# An antibody Fv against a quinolinate phosphoribosyl transferase domain protein

The starting design is an antibody Fv set against a quinolinate phosphoribosyl transferase C-terminal domain-containing protein from Gammaproteobacteria. Every structure and binding effect described here is predicted by computation, not measured.

Target: MIIKTLLYNKINLEADNYAQFEQMYMAEPDIIQLDKWSLEDVKKALDLLQLKQKDILLSVAGGVNKDNVSDYAKLGIRLFITSAPYYAPPEDIKVVIEKI

Starting design: VH: QVQLTESGPGLVAPSQSLSITCTVSGFSLSLLDIHWVRQPPGKGLEWLVVIEGDGDTDYNSALKSRLSISKDNSKSQVFLKMNSLQTDDTAMYYCARGNTMRYWGQGTTLTVSS VL: DIELTQSPATLSVTPGDSVSLSCRASQSVYFGLHWYQQKSHESPRLLIKYYFSLLSGIPSRFSGSGSGTDFTLSINSVETEDFGMYFCQQSEEDPWTFGGGTKLEIK

In silico complex, binder last:
């Protein structure tokens, strides 16, 4: 599927760190996946997108588990990418978990 | 302030070819995708084609034989060409920007009538 | 082609009512389902992308849910500015397709 492959490559970019994220957000991808990011850096990215009024969906991958998922959700992350079984976030926070 | 503005001839005869232009401002065509979508009077929306920032294109396969898309980044213009027009090509034609079509132009009406 | 079936075709309500609009896909679109509003004589307006993600500037009374083949747009306490057409659109597979729309009208 050529469209499907191109959309995944162009829609969802992966950033290993904040510096890569800063290079990516101006291209207005639909999703930027934050691979193994600290809570501090996730907050910085969310604050930058709000300041710049960018409608980019941030997802978190790598190192997400039942003990820390709510911390990311409290910052405003609603999309989690994992190969593990689904995690149960707090009921008052809506989240989406997508297996790749 | 992102703006997209469609322009075209308005009225054309069947079997003719035409070009509809999307003129953009507030962003670079070399970075962002432009889609074309049409809407017949009183009906729903039909996706036609995308041209990506890097120039790659993808067409609605049902219309691909009659459509072509191109752009001139330096003029901030995207061109939709349609061949072999028929009366059922009568519609409002929109251009839209982004992977999820976030920003839309106001549309331009194409009427195909003898 | 992936067919999107929206129901009901028309929803007649009074301001203040809460409503749900349905979009069903003929095959899975995973999370690639988006919702648009279109008012008379206007261009479509993207409300929700990837079935749940509300765009900035869209009131919080709008929300989206579902997955796979069954999706819902909910409006909690409809306001007079909300009347118009609502379309779902899938971006999972070429050609991208729209649903036939739901008209939300004043009772």
């Amino acid at each position: 599927m050529i469209i499907k492959t191109l959309l995944y490559n162009k829609i969802n970019l992966e950033a290993d760190n904040y510096a890569q994220f800063e290079q990516m957000y101006m291209a207005e991808p639909d999703i930027i996946q934050l691979d193994k990011w600290s809570l501090e850096d996730v907050k910085k990215a969310l604050d930058l997108l709000q300041l710049k009024q960018k409608d980019i969906l941030l997802s978190v991958a790598g190192g997400v588990n039942k003990d820390n998922v709510s911390d990311y959700a409290k910052l405003g992350i609603r999309l989690f990418i994992t190969s593990a079984p689904y995690y149960a976030p707090p009921e008052d926070i809506k989240v989406v978990i997508e297996k790749i | 302030q992102v703006q997209l503005t469609e322009s075209g001839p308005g009225l054309v005869a069947p079997s003719q070819s035409l070009s509809i232009t999307c003129t953009v401002s507030g962003f670079s065509l070399s970075l962002l995708d432009i889609h074309w979508v049409r809407q017949p009077p009183g009906k729903g929306l039909e996706w036609l084609v995308v041209i990506e920032g890097d120039g790659d294109t993808d067409y609605n396969s049902a219309l691909k034989s009659r459509l072509s898309i191109s752009k001139d980044n330096s003029k901030s213009q995207v061109f939709l060409k349609m061949n072999s027009l028929q009366t059922d090509d009568t519609a409002m034609y929109y251009c839209a920007r982004g992977n999820t079509m976030r920003y839309w132009g106001q549309g331009t009406t194409l009427t195909v009538s003898s | 082609d992936i067919e999107l079936t929206q129901s009901p075709a028309t929803l007649s309500v009074t301001p203040g009512d809460s409503v749900s609009l349905s979009c069903r896909a003929s095959q899975s679109v995973y999370f690639g389902l988006h919702w648009y509003q279109q008012k008379s004589h206007e261009s479509p307006r993207l409300l929700i992308k990837y079935y749940f993600s509300l765009l900035s500037g869209i009131p919080s009374r709008f929300s989206g849910s579902g997955s796979g083949t069954d999706f819902t747009l909910s409006i909690n306490s409809v306001e007079t500015e909300d009347f118009g057409m609502y379309f779902c659109q899938q971006s999972e597979e070429d050609p991208w397709t729209f649903g036939g729309g739901t008209k939300l009208e004043i009772k």

Numbering is sequential along each chain. H: and L: mark the binder's heavy and light chains, and unprefixed residues belong to the target.

The heavy chain supplies salt bridges, from H:E52 to K10, H:R97 to E28 and H:R102 to D55. H:L32 rests on A27 and E28, while H:N99 and H:T100 lie against D30. In the light chain, L:Y50 hydrogen-bonds to D30, L:K49 and L:S56 to D55, and L:E92 to Y8. L:F31 covers I31, and L:F52 and L:S53 cover L57.

Each design is compared with the baseline, the best design so far.

## The polar contacts at D55, Y8 and K10

What does L:K49D/L:E92W do? Predicted binding is weaker, and the model cannot place the antibody reliably. In the baseline, framework residue L:K49 hydrogen-bonds to the D55 backbone and L:E92, in CDR-L3, to Y8. Aspartate may be repelled by this acidic region, though the bulky tryptophan could also contribute.

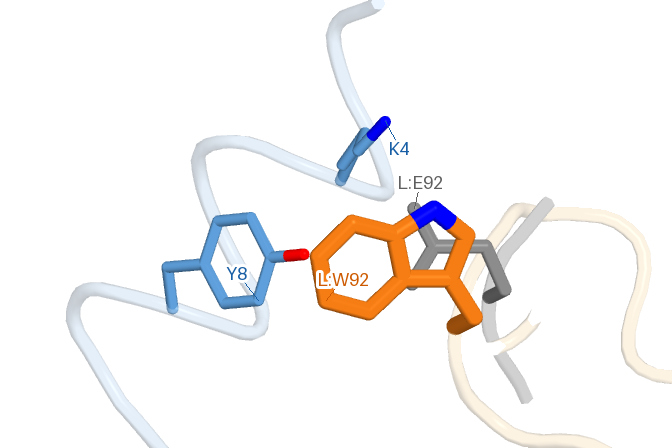
L:E92W is overlaid on the baseline pose near K4 and Y8, with the old side chain gray, the new one orange and target residues blue. Only one of the repeated predictions is pictured each time, with dashes for its possible hydrogen bonds; the text follows the consensus of the predictions, so the two can differ.

How does H:E52V/L:E92Q compare? Predicted affinity is about the same, so the baseline stays. The pose shifts, and both the K10 salt bridge from CDR-H2 and the Y8 hydrogen bond disappear. These contacts seem dispensable, perhaps because water competes well for such polar groups.

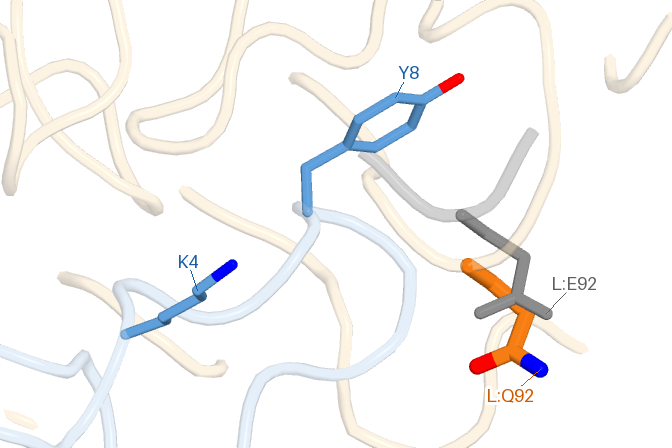
L:E92Q is shown with K4 and Y8.

What about L:F52Y/L:S56N, both in CDR-L2? The calculation disfavors the pair and finds no dependable pose. A hydroxyl added to L:F52 may suit nonpolar L57 poorly, or asparagine may fail to reproduce the serine's hydrogen bonding to D55.

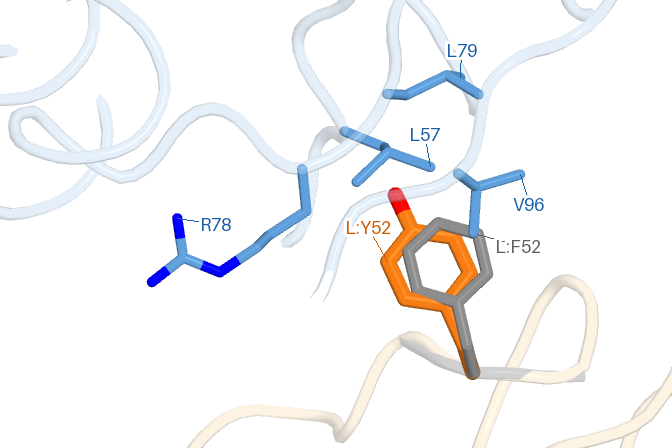
L:F52Y is overlaid on the baseline pose near L57, R78, L79 and V96.

## The heavy-chain loops and CDR-L2

How does H:D54L/H:R97L/L:Y51W fare? Predicted affinity falls, and the binding mode becomes uncertain. Of the original residues, only H:R97 in CDR-H3 has a steady contact, its salt bridge to E28. Leucine cannot supply that charge, a plausible cause, although the other mutations are not cleared.

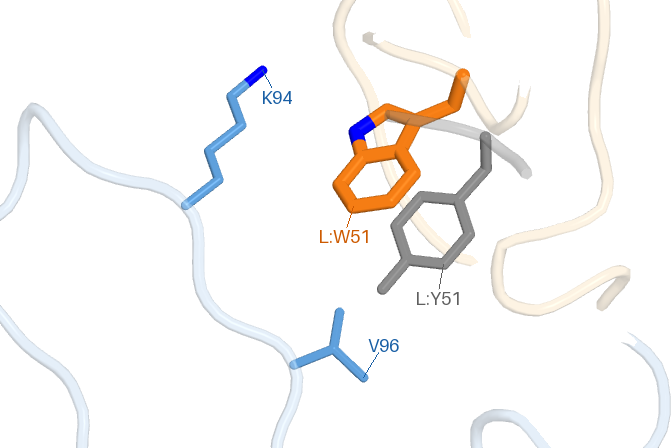
L:Y51W is shown with K94 and V96.

What follows from H:L32S/L:K49N/L:Y51W? Predicted binding is weaker, with no trustworthy pose. Serine offers less surface than the CDR-H1 leucine lying on A27 and E28. Asparagine is shorter than the lysine that reaches the D55 backbone, and it is uncharged. Either change, or the tryptophan, could matter.

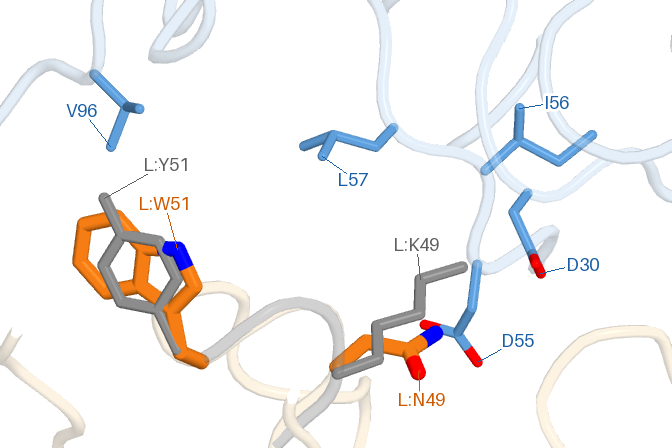
L:K49N/L:Y51W is overlaid on the baseline pose near D30, D55, I56, L57 and V96.

What is the effect of H:L32Y/H:N99L? The pair is disfavored by the calculation, and its placement is unresolved. H:N99 hydrogen-bonds to the K10 backbone and touches I11 and D30. Leucine may fit that space poorly, or tyrosine may crowd A27 and E28.

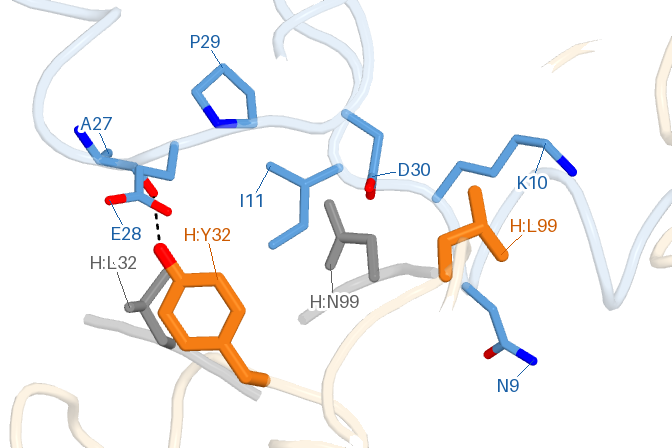
H:L32Y/H:N99L is shown with N9, K10, I11 and A27 through D30.

Where does L:Y51W/L:S56Y lead? Predicted affinity falls, again without a reliable pose. Tyrosine replaces a small D55 hydrogen-bonding partner with a large ring. However, L:Y51W has accompanied several setbacks, which makes it suspect even though L:Y51 has no steady target contact.

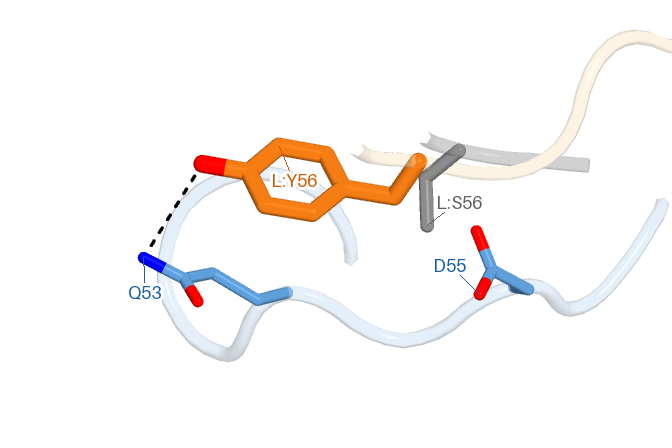
L:S56Y is shown with Q53 and D55.

And H:R102S/L:Y51A/L:D94Y? Predicted binding is weaker and the pose is uncertain, so the starting design remains the baseline. Serine cannot keep the salt bridge from H:R102 to D55. The light-chain positions have no steady contacts to lose, but could affect loop shape.

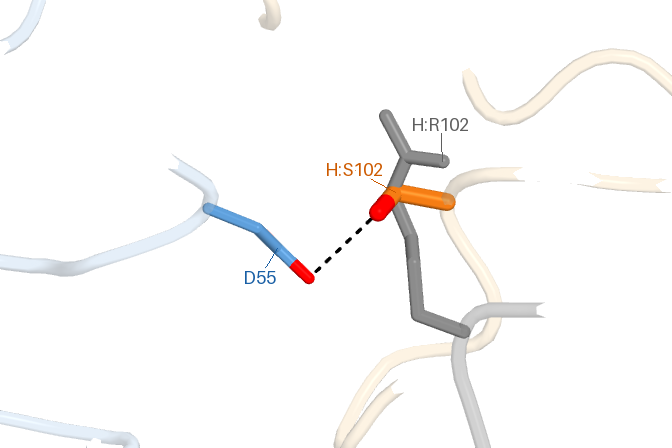
H:R102S is shown with D55.

## CDR-H3 and its neighbors around D30 and D55

What happens with H:N99P/L:S53Y/L:S56Y? Predicted affinity rises, and this design becomes the baseline. In a shifted pose, proline gives up the K10 backbone hydrogen bond and nestles against I11, P29 and D30, possibly stiffening CDR-H3. L:Y53 covers D55 as well as L57. L:Y56 keeps a backbone hydrogen bond to D55 and adds packing and a hydrogen bond with Q53. L:F31 also reaches L79, and L:L55 meets D55.

Broader coverage may explain the gain, though no mutation is isolated. Tyrosine is evidently acceptable at L:56 here, which adds to the suspicion about L:Y51W.

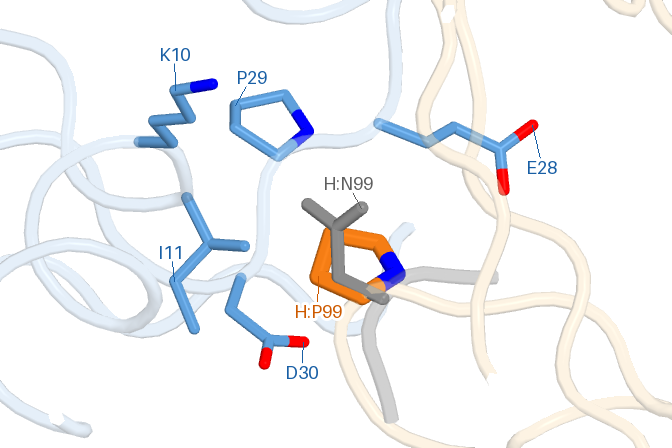
H:N99P is shown with K10, I11, E28, P29 and D30.

What does H:E52Q/L:L55M change? Predicted binding is essentially unchanged, and neither mutation is kept. As the pose shifts, glutamine trades the K10 salt bridge for a hydrogen bond to N9, while methionine lies against D55 as leucine does. Once more, the charge at H:52 appears optional.

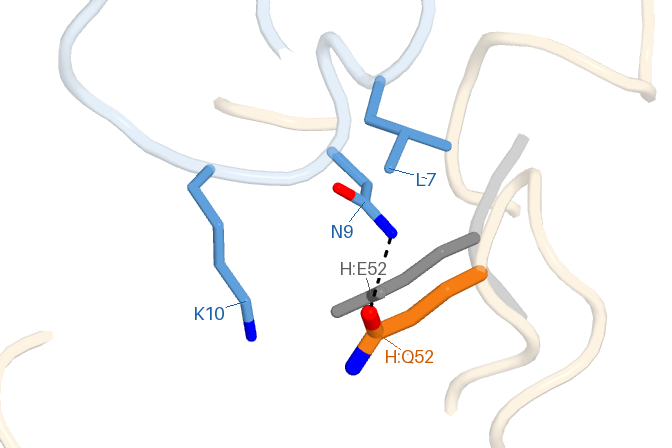
H:E52Q is shown with L7, N9 and K10.

How does H:P99I/L:E93T turn out? The calculation disfavors it. Isoleucine touches K10 instead of P29, and the pose moves. H:T100 loses its backbone hydrogen bond to D30 and L:F31 leaves L79, although H:D33 gains a salt bridge to K10. With no steady contact at L:93 before or after, altered CDR-H3 geometry is the likelier cause.

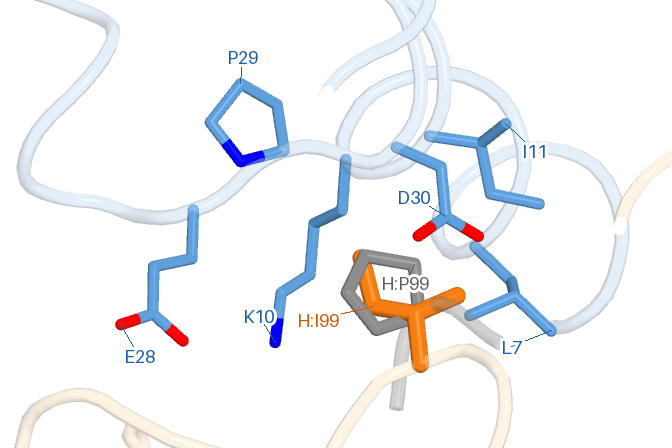
H:P99I is shown with L7, K10, I11, E28, P29 and D30.

What comes of H:D33E/H:P99S/L:L55F? Predicted affinity falls sharply, and no credible pose remains. Serine lacks the ring that proline sets against I11, P29 and D30. Glutamate lengthens a CDR-H1 residue that only grazes I11, and phenylalanine adds bulk beside D55. Their effects cannot be separated.

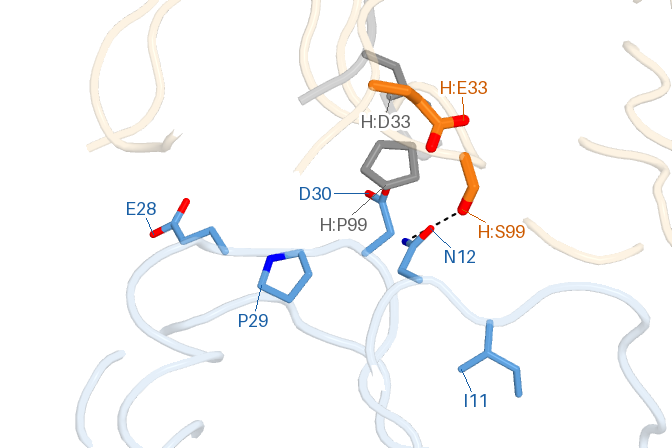
H:D33E/H:P99S is shown with I11, N12, E28, P29 and D30.

How does the model treat H:R102K/L:W96H? Predicted binding is stronger, and both mutations join the baseline. Where arginine pairs with D55 alone, lysine bridges E28 and D55. In the adjusted pose, H:R97 exchanges its E28 salt bridge for hydrogen bonds to the A27 and E28 backbone, and H:L32 meets P29. A positive charge shared between acids is an attractive explanation, but L:H96 could help indirectly despite having no steady target contact.

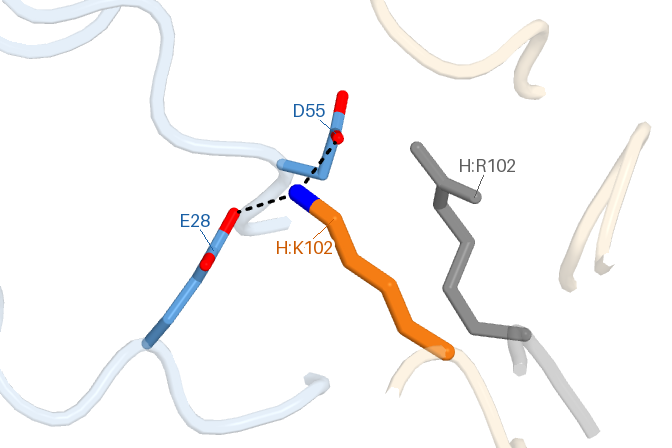
H:R102K is shown with E28 and D55.

What about H:P99K/H:T100S/L:Y56S? Predicted affinity holds level, leaving the baseline in place. Lysine replaces proline's packing on D30 with a backbone hydrogen bond, and H:S100 keeps threonine's hydrogen bonds there. L:S56 loses the ring's contact with Q53 and K54 but adds a side-chain hydrogen bond to D55, while H:D56 pairs with K10. Gains may offset losses, so neither the proline nor the tyrosine looks indispensable.

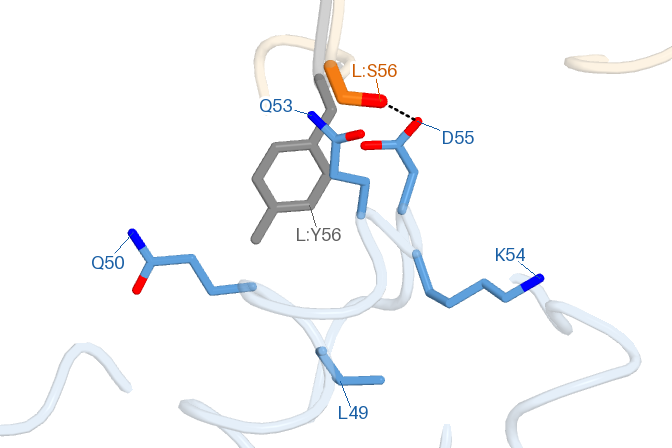
L:Y56S is shown with L49, Q50, Q53, K54 and D55.

## CDR-L1 and the target's strands

What does H:L31I/L:G32Y do? The calculation has no clear preference, so the baseline stands. H:L31 only brushes L13, and neither new side chain engages the target steadily. The pose shifts, restoring the H:R97 salt bridge to E28 but losing some heavy-chain packing on E28 and P29. The added ring brings no evident benefit.

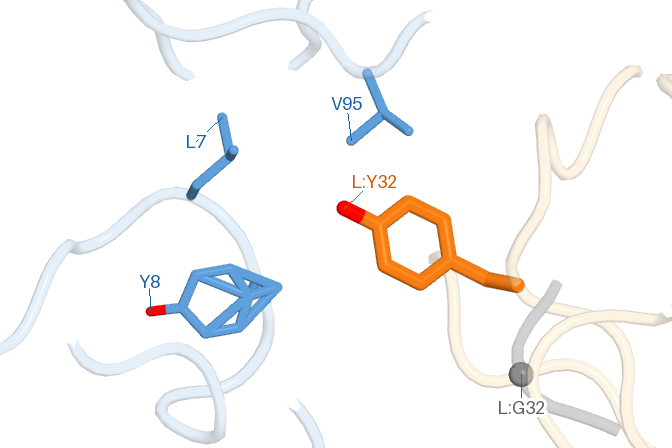
L:G32Y is shown with L7, Y8 and V95.

How does L:Y30M/L:F52E compare? Predicted binding is about as strong as before, and the pair is not adopted. Methionine loses a glancing contact with T5 and L6. Glutamate gives up the phenylalanine's packing on L57 and R78 without forming a steady salt bridge to R78. Hydrogen bonds from L:K49 to D30 and L:Y53 to D55 also vanish. The contacts do not explain why these losses cost so little.

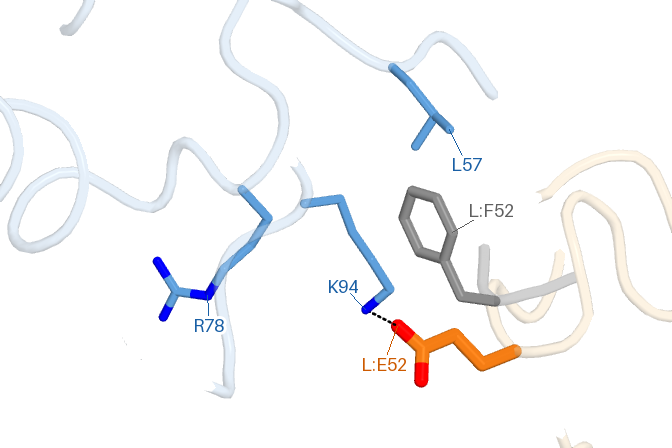
L:F52E is shown with L57, R78 and K94.

What results from H:T100S/L:F31I? The calculation favors it, and it becomes the baseline. Serine keeps both backbone and side-chain hydrogen bonding to D30. L:I31 leaves I31 and I97, retains L79 and reaches L6 and Y8. As the pose shifts, L:Y50 gains Y8 and L:F52 gains L79. The smaller, branched side chain may let neighboring rings settle onto this nonpolar patch, although neither mutation is tested alone.

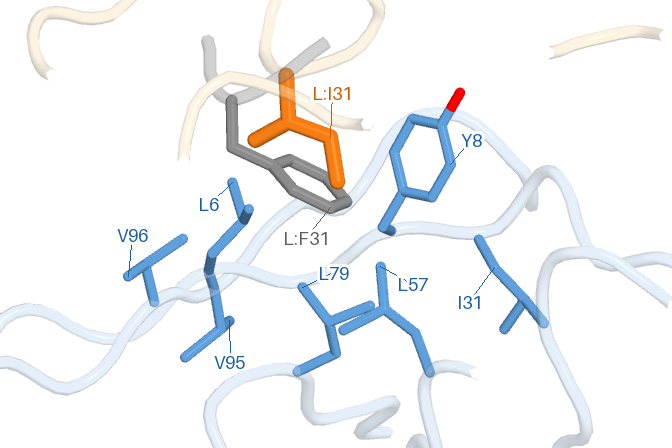
L:F31I is shown with L6, Y8, I31, L57, L79, V95 and V96.

## The whole interface

This last baseline is the best design overall. It carries H:N99P/H:T100S/H:R102K and L:F31I/L:S53Y/L:S56Y/L:W96H. Its predicted binding is far stronger than that of the starting design, and its interface is modelled with confidence.

Final design: VH: QVQLTESGPGLVAPSQSLSITCTVSGFSLSLLDIHWVRQPPGKGLEWLVVIEGDGDTDYNSALKSRLSISKDNSKSQVFLKMNSLQTDDTAMYYCARGPSMKYWGQGTTLTVSS VL: DIELTQSPATLSVTPGDSVSLSCRASQSVYIGLHWYQQKSHESPRLLIKYYFYLLYGIPSRFSGSGSGTDFTLSINSVETEDFGMYFCQQSEEDPHTFGGGTKLEIK

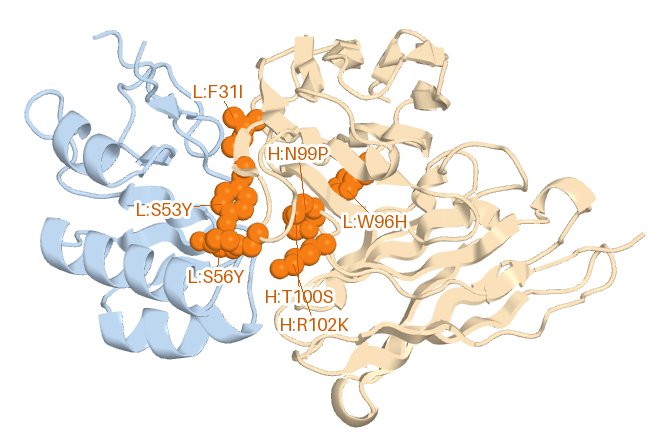
The final complex shows the target in pale blue, the binder in pale orange and the side chains that differ from the start as orange spheres.

## What the target wants

At the acidic loops carrying E28, D30 and D55, the predictions favor positive charges and hydrogen-bond donors. H:K102 bridges E28 and D55, L:K49 pairs with D30, and H:R97 holds the A27 and E28 backbone. A small hydroxyl side chain at H:100 and the tyrosines L:Y50, L:Y53 and H:Y103 extend this network. Proline suits H:99, although lysine is tolerated in one combination. L:Y56 covers Q53 through D55, where serine can also serve.

On the more hydrophobic patch of L6, Y8, I31, L57 and L79, the predictions favor isoleucine at L:31 beside the rings of L:Y50, L:F52 and L:Y53, though the ring at L:52 appears replaceable. The charges at H:52 and L:92 seem to matter little.

Disfavored designs include those that remove the positive charge at L:49, H:97 or H:102, replace H:L32 or L:Y51, or put leucine, isoleucine or serine at H:99. Such changes are best avoided, with the caution that each is tested only alongside other mutations.